# Substitutions in a minibinder against a DUF1871 protein

Our target is a DUF1871 domain-containing protein from Bacillales.

Target sequence: MEAQQTNLLIMEELLKWDPLGYGVGSYETEVVDVLQAVHMYDTAIKLARKTQEIYEFSFEEMIPLSECEKMAKKLLEIKNSASSCEI

Starting binder sequence: NKLKILEKILKILRALIVMLINLILETSSPKTKKKYKKKYKKVNKKWQKVKSEFYKEKRKERREKELNQ

Structure prediction before any mutation:
């Protein structure tokens, strides 16, 4: 799977996600930041903590870590199904 | 309108970031990959700054709308 296709799938999953209840479409910049993090981290817990940090920076609210970890596992499965490299 | 301007800048920076990530991942030359990573870090710094300004303005707009109701 090409890197562009992998990144598009990751973005699709994140764009559908409304973890703080502000509505789909409220998180476009956080989605980009999490996409960057997917390529920096290789464990679900590290990616989950970074995801929580990213949304907290923008909204001053913390997504429960368990929800971040559930999403992080999905994203790492998408990344790992492709031949991806570190950023 | 400041929000519309910031939104346009965010869309441009988003496209650049995704393009640079794809280039870094597809490039096998270590020298060329390092060059793209350096550009990526600069664009990412600007991205975070513009994002911060955008949400600051969006929160200000929301507060003003609530006070006028």
């Amino acid at each position: 799977m090409e890197a562009q296709q992998t990144n598009l799938l990751i973005m699709e999953e994140l764009l559908k996600w409304d973890p703080l209840g502000y509505g789909v479409g409220s998180y476009e910049t956080e989605v980009v930041d999490v996409l960057q993090a997917v390529h920096m981290y290789d464990t679900a817990i590290k990616l989950a903590r970074k995801t929580q940090e990213i949304y907290e920076f923008s909204f001053e609210e913390m997504i429960p870590l368990s929800e971040c970890e559930k999403m992080a596992k999905k994203l790492l499965e998408i990344k790992n199904s492709a031949s991806s490299c570190e950023i | 309108n400041k929000l519309k301007i910031l939104e346009k800048i965010l869309k441009i920076l988003r496209a650049l970031i995704v393009m640079l990530i794809n280039l870094i991942l597809e490039t096998s030359s270590p020298k060329t990959k390092k060059k793209y990573k350096k550009k990526y870090k600069k664009v990412n710094k600007k991205w975070q700054k513009v994002k911060s300004e955008f949400y600051k303005e969006k929160r200000k707009e929301r507060r003003e709308k609530e006070l006028n109701q």

Every structure and every shift in binding here is a computational prediction, and none has been checked by experiment.

## 1. Asn44Phe

Were the binder to take on Asn44Phe, the predicted result would be weaker binding. In the starting design, our first parent, Asn44 sits on the second helix and hydrogen-bonds to the target's Gln36. Phenylalanine cannot make that bond, and its ring may be too bulky for the spot. The candidate has no reliable bound structure, so that remains an inference. We keep the parent.

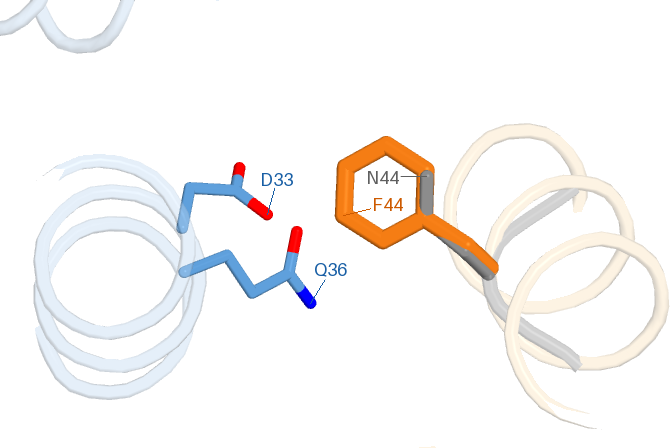
Asn44Phe is overlaid on the parent's pose near target Asp33 and Gln36, with the old side chain in gray, the new one in orange and target residues in blue. The close-ups each come from a single predicted structure, whose polar contacts are dashed; only those that persist from model to model count as bonds in the text.

## 2. Arg14Glu + Lys46Ser

With Arg14Glu + Lys46Ser, the binder is predicted to hold the target much more tightly. Arg14, on the first helix, forms a salt bridge with the target's Glu28 and rests against its Val32. Glutamate keeps the Val32 contact but puts a negative charge beside Glu28, which we would normally count against it. Position 46, on the second helix, has no lasting contact with the target before or after.

Elsewhere, binder Glu26 comes to lie against target Ala3, and binder Arg62 pairs with target Glu60, while binder Ile21 leaves target Gln36. Perhaps the helices seat better overall, but the local contacts don't explain the gain, and we cannot credit either substitution alone. We carry both forward in the new parent.

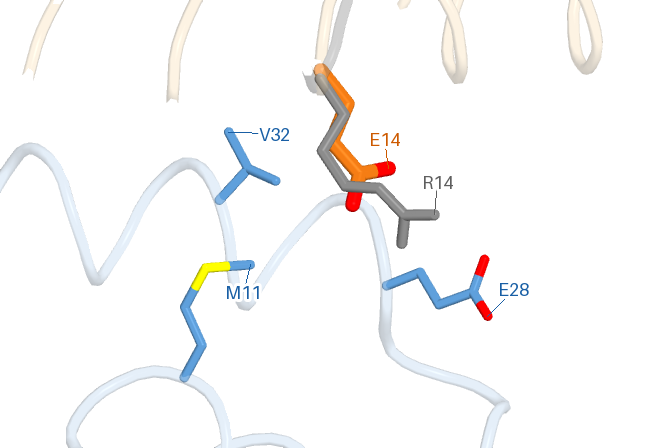
Arg14Glu is shown with the target's Met11, Glu28 and Val32.

## 3. Glu14Lys + Val18Phe

Under Glu14Lys + Val18Phe, predicted affinity falls sharply. In the parent, Glu14 lies by the target's Glu28 and Val32, and Val18, a turn further along, leans on its Met11. Lysine should relieve the repulsion with Glu28, yet the candidate cannot be placed on the target with confidence. A long side chain at 14 or a ring at 18 could be crowding the first helix. The parent stays.

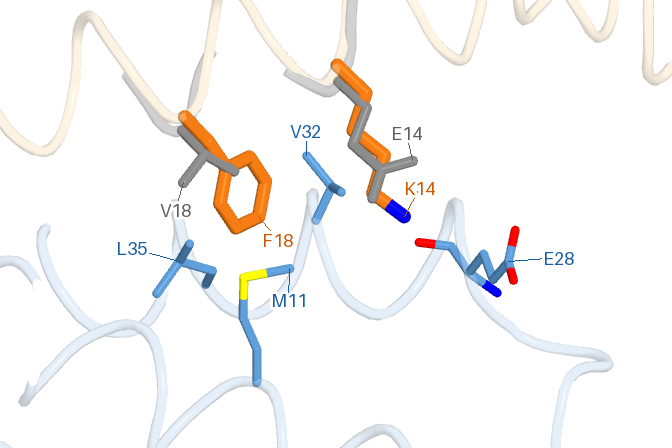
Glu14Lys + Val18Phe is overlaid on the parent's pose by target Met11, Glu28, Val32 and Leu35.

## 4. Lys11Arg + Tyr55Glu

For Lys11Arg + Tyr55Glu, the computed verdict is strongly detrimental. The binder's Lys11 only grazes the target's Glu28, and arginine keeps its charge. Tyr55, on the second helix, does more: it hydrogen-bonds to target Thr29 and Glu30 and lies against Ser58. Glutamate would remove the ring and bring a like charge toward Glu30. That is the likelier cause, though with paired substitutions and no trustworthy pose we cannot be sure. We take neither.

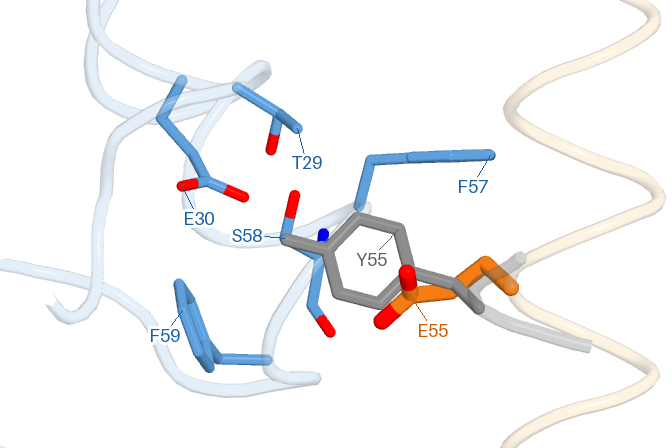
Tyr55Glu is overlaid on the parent's pose among target Thr29, Glu30, Phe57, Ser58 and Phe59.

## 5. Val18Phe + Asn44Asp

If the binder took on Val18Phe + Asn44Asp, we would expect a large loss of binding. The parent's Val18 touches target Met11, and its Asn44 bonds to target Gln36, but the candidate settles into no dependable arrangement. Aspartate keeps the shape of asparagine while giving up its hydrogen-bond donor and adding charge against an acidic target. Val18Phe has now appeared in two heavy losses, which makes it suspect, although it is never tested alone. The parent stands.

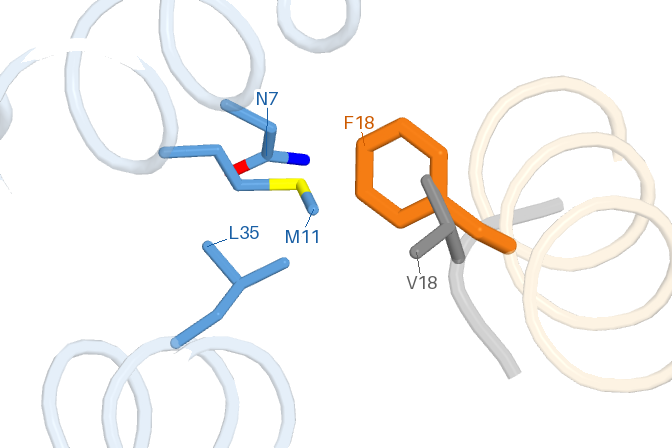
Val18Phe is overlaid on the parent's pose near target Asn7, Met11 and Leu35.

## 6. Leu10His + Asn22His

With Leu10His + Asn22His, the modelled binder holds the target far less tightly. Both positions are on the first helix. Leu10 just brushes the target's Thr29, while Asn22 sits against its Gln4 and hydrogen-bonds to its Asn7. Histidine can form hydrogen bonds too, but its ring is larger and points them differently, so it may not stand in for that small amide. No convincing complex emerges to tell us which substitution matters, and we drop both.

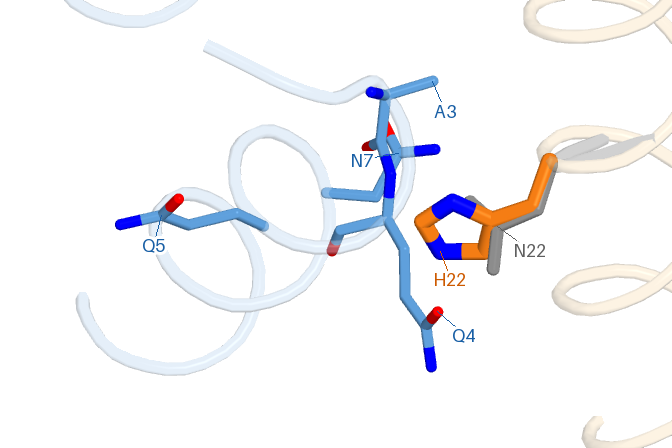
Asn22His is overlaid on the parent's pose beside target Ala3, Gln4, Gln5 and Asn7.

## 7. Leu25Gln

Under Leu25Gln, computed affinity rises. Leu25, near the end of the first helix, rests on the target's Ala3 and His39. Glutamine keeps the Ala3 contact, reaches target Ile87, and hydrogen-bonds to target Asn7, His39 and the backbone of Cys85. The likely lesson is that this site offers polar partners that leucine cannot use. An amide both donates and accepts hydrogen bonds, and here it links separate stretches of the target chain.

The rest of the interface adjusts as well. Binder Leu10 and Glu14 settle against target Thr29, and Glu14 hydrogen-bonds to it and no longer sits close to Glu28. Binder Glu26 leaves target Ala3, and binder Trp47 loses its hydrogen bond to target Asp33. This candidate becomes the parent.

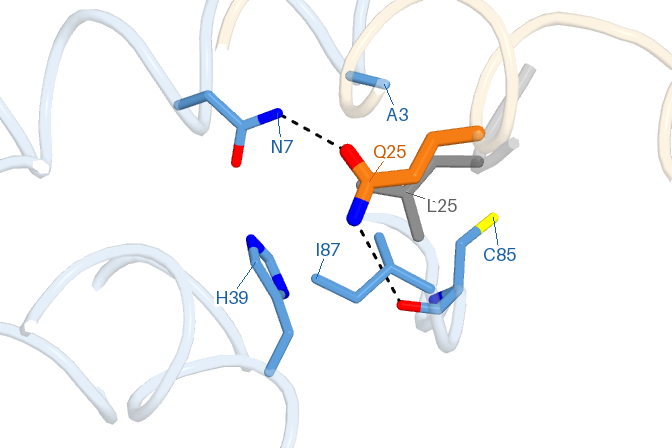
Leu25Gln is shown with target Ala3, Asn7, His39, Cys85 and Ile87.

## 8. Leu67Lys

The prediction for Leu67Lys is that it makes little difference. This position lies at the far end of the binder's second helix, and neither leucine nor lysine stays in touch with the target. Added positive charge seems to buy nothing when it has no partner within reach. We keep leucine.

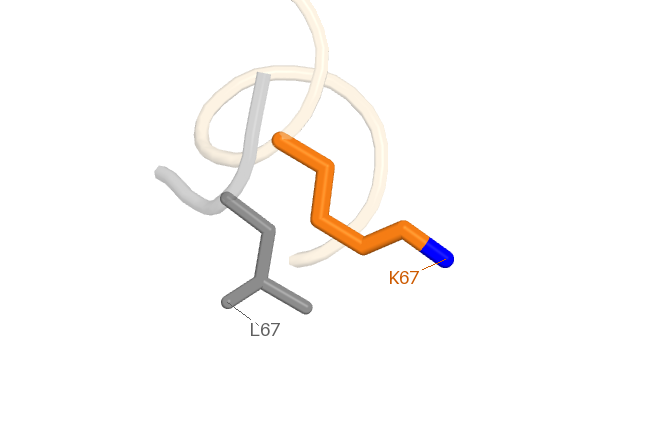
Leu67Lys is shown with no target residue near enough to draw.

## 9. Tyr40Phe + Asn44Asp

Were we to make Tyr40Phe + Asn44Asp, the predicted result would be much weaker binding. In the parent, both of these second-helix residues hydrogen-bond to the target's Gln36, and Tyr40 also lies against it. The substitutions look modest, but one removes a hydroxyl and the other turns an amide into an acid. Together they may leave Gln36 poorly matched, though the candidate's placement is too uncertain to show it. The parent is unchanged.

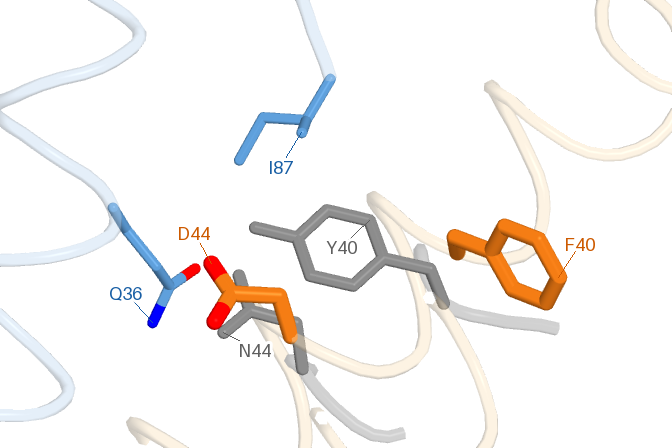
Tyr40Phe + Asn44Asp is overlaid on the parent's pose near target Gln36 and Ile87.

## 10. Ile21Val + Arg63Asn

With Ile21Val + Arg63Asn, the binder is expected to grip the target far more weakly. Ile21, on the first helix, makes a hydrophobic contact with target Ile87. The shorter valine loses it and only skims target Asn7, Gln36 and His39. On the second helix, Arg63 has a faint contact with target Glu60 that asparagine does not keep. Binder Asn44 also lets go of Gln36. Poorer filling at position 21 is a plausible cause, but this pair doesn't isolate it. We stay with the parent.

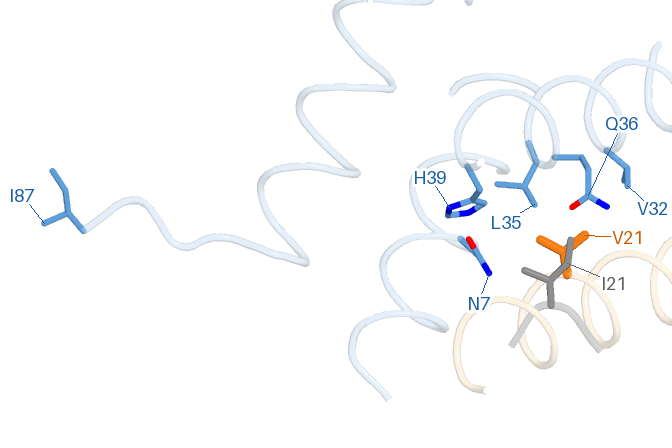
Ile21Val is shown among target Asn7, Val32, Leu35, Gln36, His39 and Ile87.

## 11. Leu10Val + Arg59Thr

Under Leu10Val + Arg59Thr, modelled affinity drops steeply. The parent's Leu10 rests on target Thr29. Its Arg59, late in the second helix, hydrogen-bonds to the backbone of target Phe57 and lies along Glu60. Both replacements are shorter and branch next to the backbone, which helices tend to dislike. Lost reach or weaker helices could each contribute, and there is no credible pose to decide between them. Neither substitution goes forward.

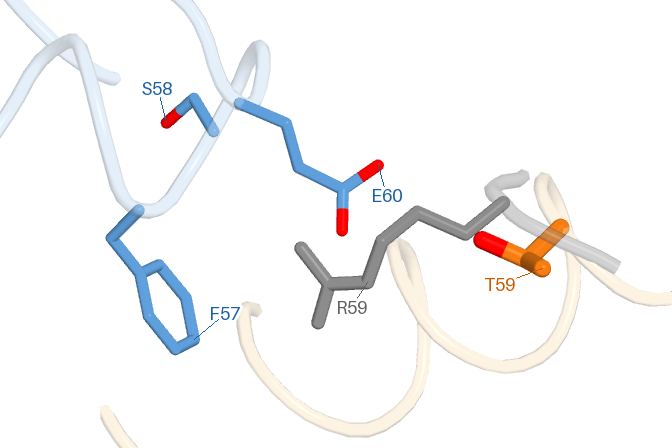
Arg59Thr is overlaid on the parent's pose by target Phe57, Ser58 and Glu60.

## 12. Glu26Ala + Lys37Asn

For Glu26Ala + Lys37Asn, the predicted verdict is very unfavorable. Glu26, at the end of the binder's first helix, hydrogen-bonds to the target's backbone at Met1 and Gln4. Alanine has no group for that job and merely grazes target Ala3. Position 37 stays clear of the target with either side chain, and binder Leu10 slips off target Thr29. The lost hold on the target's N-terminus may explain the result, although asparagine could also weaken the second helix. We retain the parent.

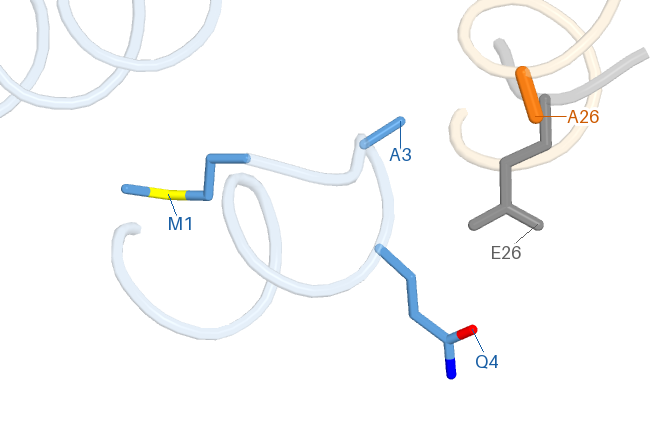
Glu26Ala is shown with target Met1, Ala3 and Gln4.

## 13. Trp47His

If the binder took on Trp47His, we would expect essentially no change in binding. Trp47, midway along the second helix, covers the target's Thr29, Val32 and Asp33. The smaller histidine makes only light contact with Thr29 and Asp33, and binder Asn44 loses its bond to target Gln36. The contacts would suggest a loss, so they don't account for this outcome. It seems that neither the large ring nor that bond is indispensable. With nothing gained, we keep tryptophan.

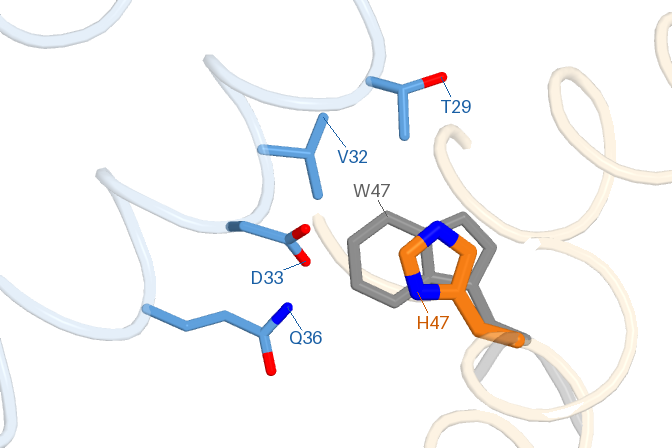
Trp47His is shown against target Thr29, Val32, Asp33 and Gln36.

## 14. Glu14Ser

With Glu14Ser, the binder is predicted to bind about as tightly as the parent. Glu14 hydrogen-bonds to target Thr29 and touches both Thr29 and Val32, whereas serine keeps only Val32. Binder Leu10 leaves Thr29 and binder Lys11 loses its salt bridge to target Glu28, while binder Trp47 regains its bond to target Asp33. These changes may roughly cancel. Because this substitution comes alone, we can infer that position 14 does not need a negative charge. Glutamate stays in the parent.

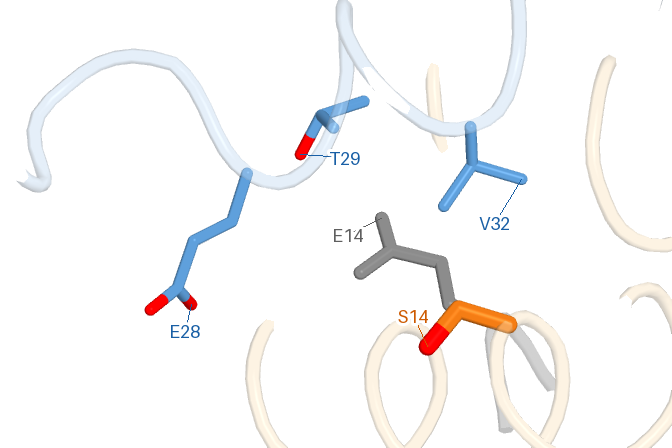
Glu14Ser is shown with target Glu28, Thr29 and Val32.

## 15. Asn22Ile + Lys51Arg

Under Asn22Ile + Lys51Arg, predicted affinity declines greatly. Isoleucine at binder position 22 still touches target Gln4 but cannot make asparagine's hydrogen bond to Asn7. On the second helix, arginine preserves Lys51's salt bridge to target Asp33 and its contacts with Thr29 and Phe57, and it presses more closely on Asp33. Binder Tyr40 stops leaning on target Gln36. Suspicion falls on position 22, where histidine also accompanied a large loss, but the bulkier arginine isn't cleared. We adopt neither.

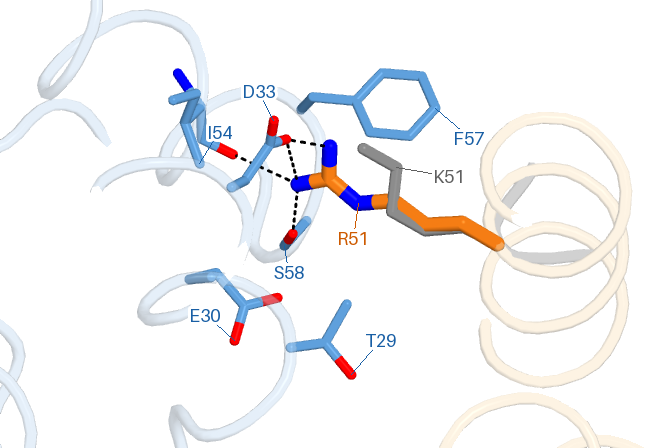
Lys51Arg is shown among target Thr29, Glu30, Asp33, Ile54, Phe57 and Ser58.

## 16. Glu14Phe + Arg63Tyr

The computed verdict on Glu14Phe + Arg63Tyr is severely detrimental. In the parent, Glu14 fits against target Thr29 and Val32 and bonds to Thr29, while Arg63 hardly reaches target Glu60. With both rings in place, no reliable binding mode appears. Position 14 may have limited room, since glutamate and serine do well there, while arginine, lysine and phenylalanine occur in poorer designs. Each comparison with those larger residues involves another substitution, though, so this is tentative. The parent remains.

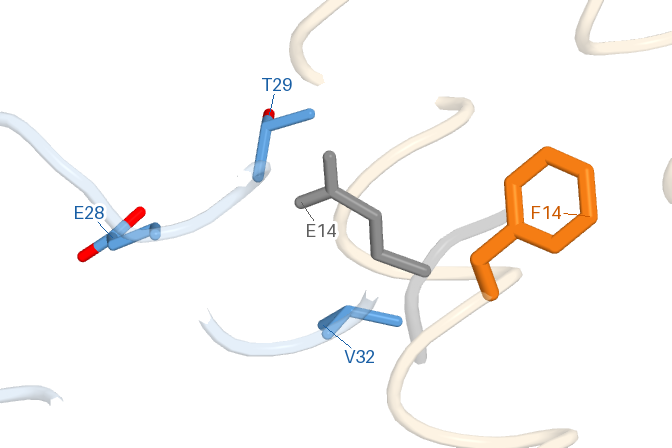
Glu14Phe is overlaid on the parent's pose near target Glu28, Thr29 and Val32.

## What this target asks of a binder

Our best design is candidate 7, which carries Arg14Glu + Leu25Gln + Lys46Ser. It is predicted to bind far better than the starting design, and its interface is modelled with confidence.

Final binder sequence: NKLKILEKILKILEALIVMLINLIQETSSPKTKKKYKKKYKKVNKSWQKVKSEFYKEKRKERREKELNQ

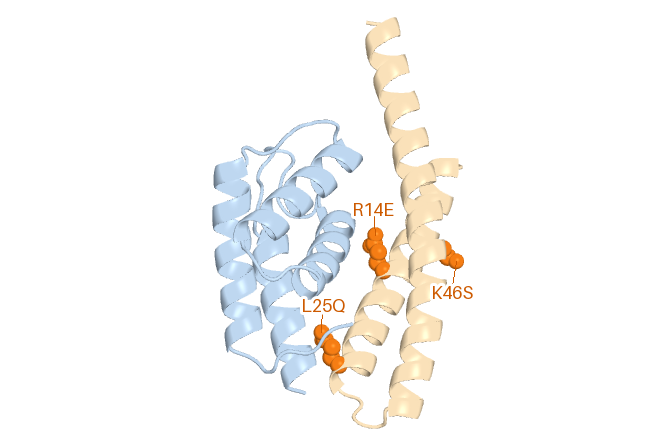
The final complex has the target in pale blue, the binder in pale orange and the side chains that differ from the start as orange spheres.

On the binder's first helix, the predictions favor polar side chains toward the far end. The clearest case is Gln25, which bonds to the target's Asn7, His39 and Cys85 backbone. Beside it, they favor keeping the amide of Asn22 for target Asn7 and the carboxylate of Glu26 for the target's N-terminal backbone. The rest of this face appears to suit aliphatic residues: binder Leu10 on target Thr29, Ile17 on Val32 and Gln36, Val18 on Met11, and Ile21 on Ile87. Position 14 accepts glutamate or serine.

On the second helix, the favored design meets target Gln36 with the neutral hydrogen-bonding groups of Tyr40 and Asn44, and target Glu30 with the hydroxyl of Tyr55. Its basic residues sit by the target's acids: Lys51 at Asp33, and Arg59 and Arg62 at Glu60. Position 47 takes tryptophan or histidine, and position 67 seems indifferent to leucine or lysine.

The predictions argue directly against phenylalanine at binder position 44. More tentatively, because the evidence comes from paired substitutions, they disfavor large side chains at 14 and 18, acids at 44 and 55, replacing Asn22, and shortening the side chains at 21, 26 and 59.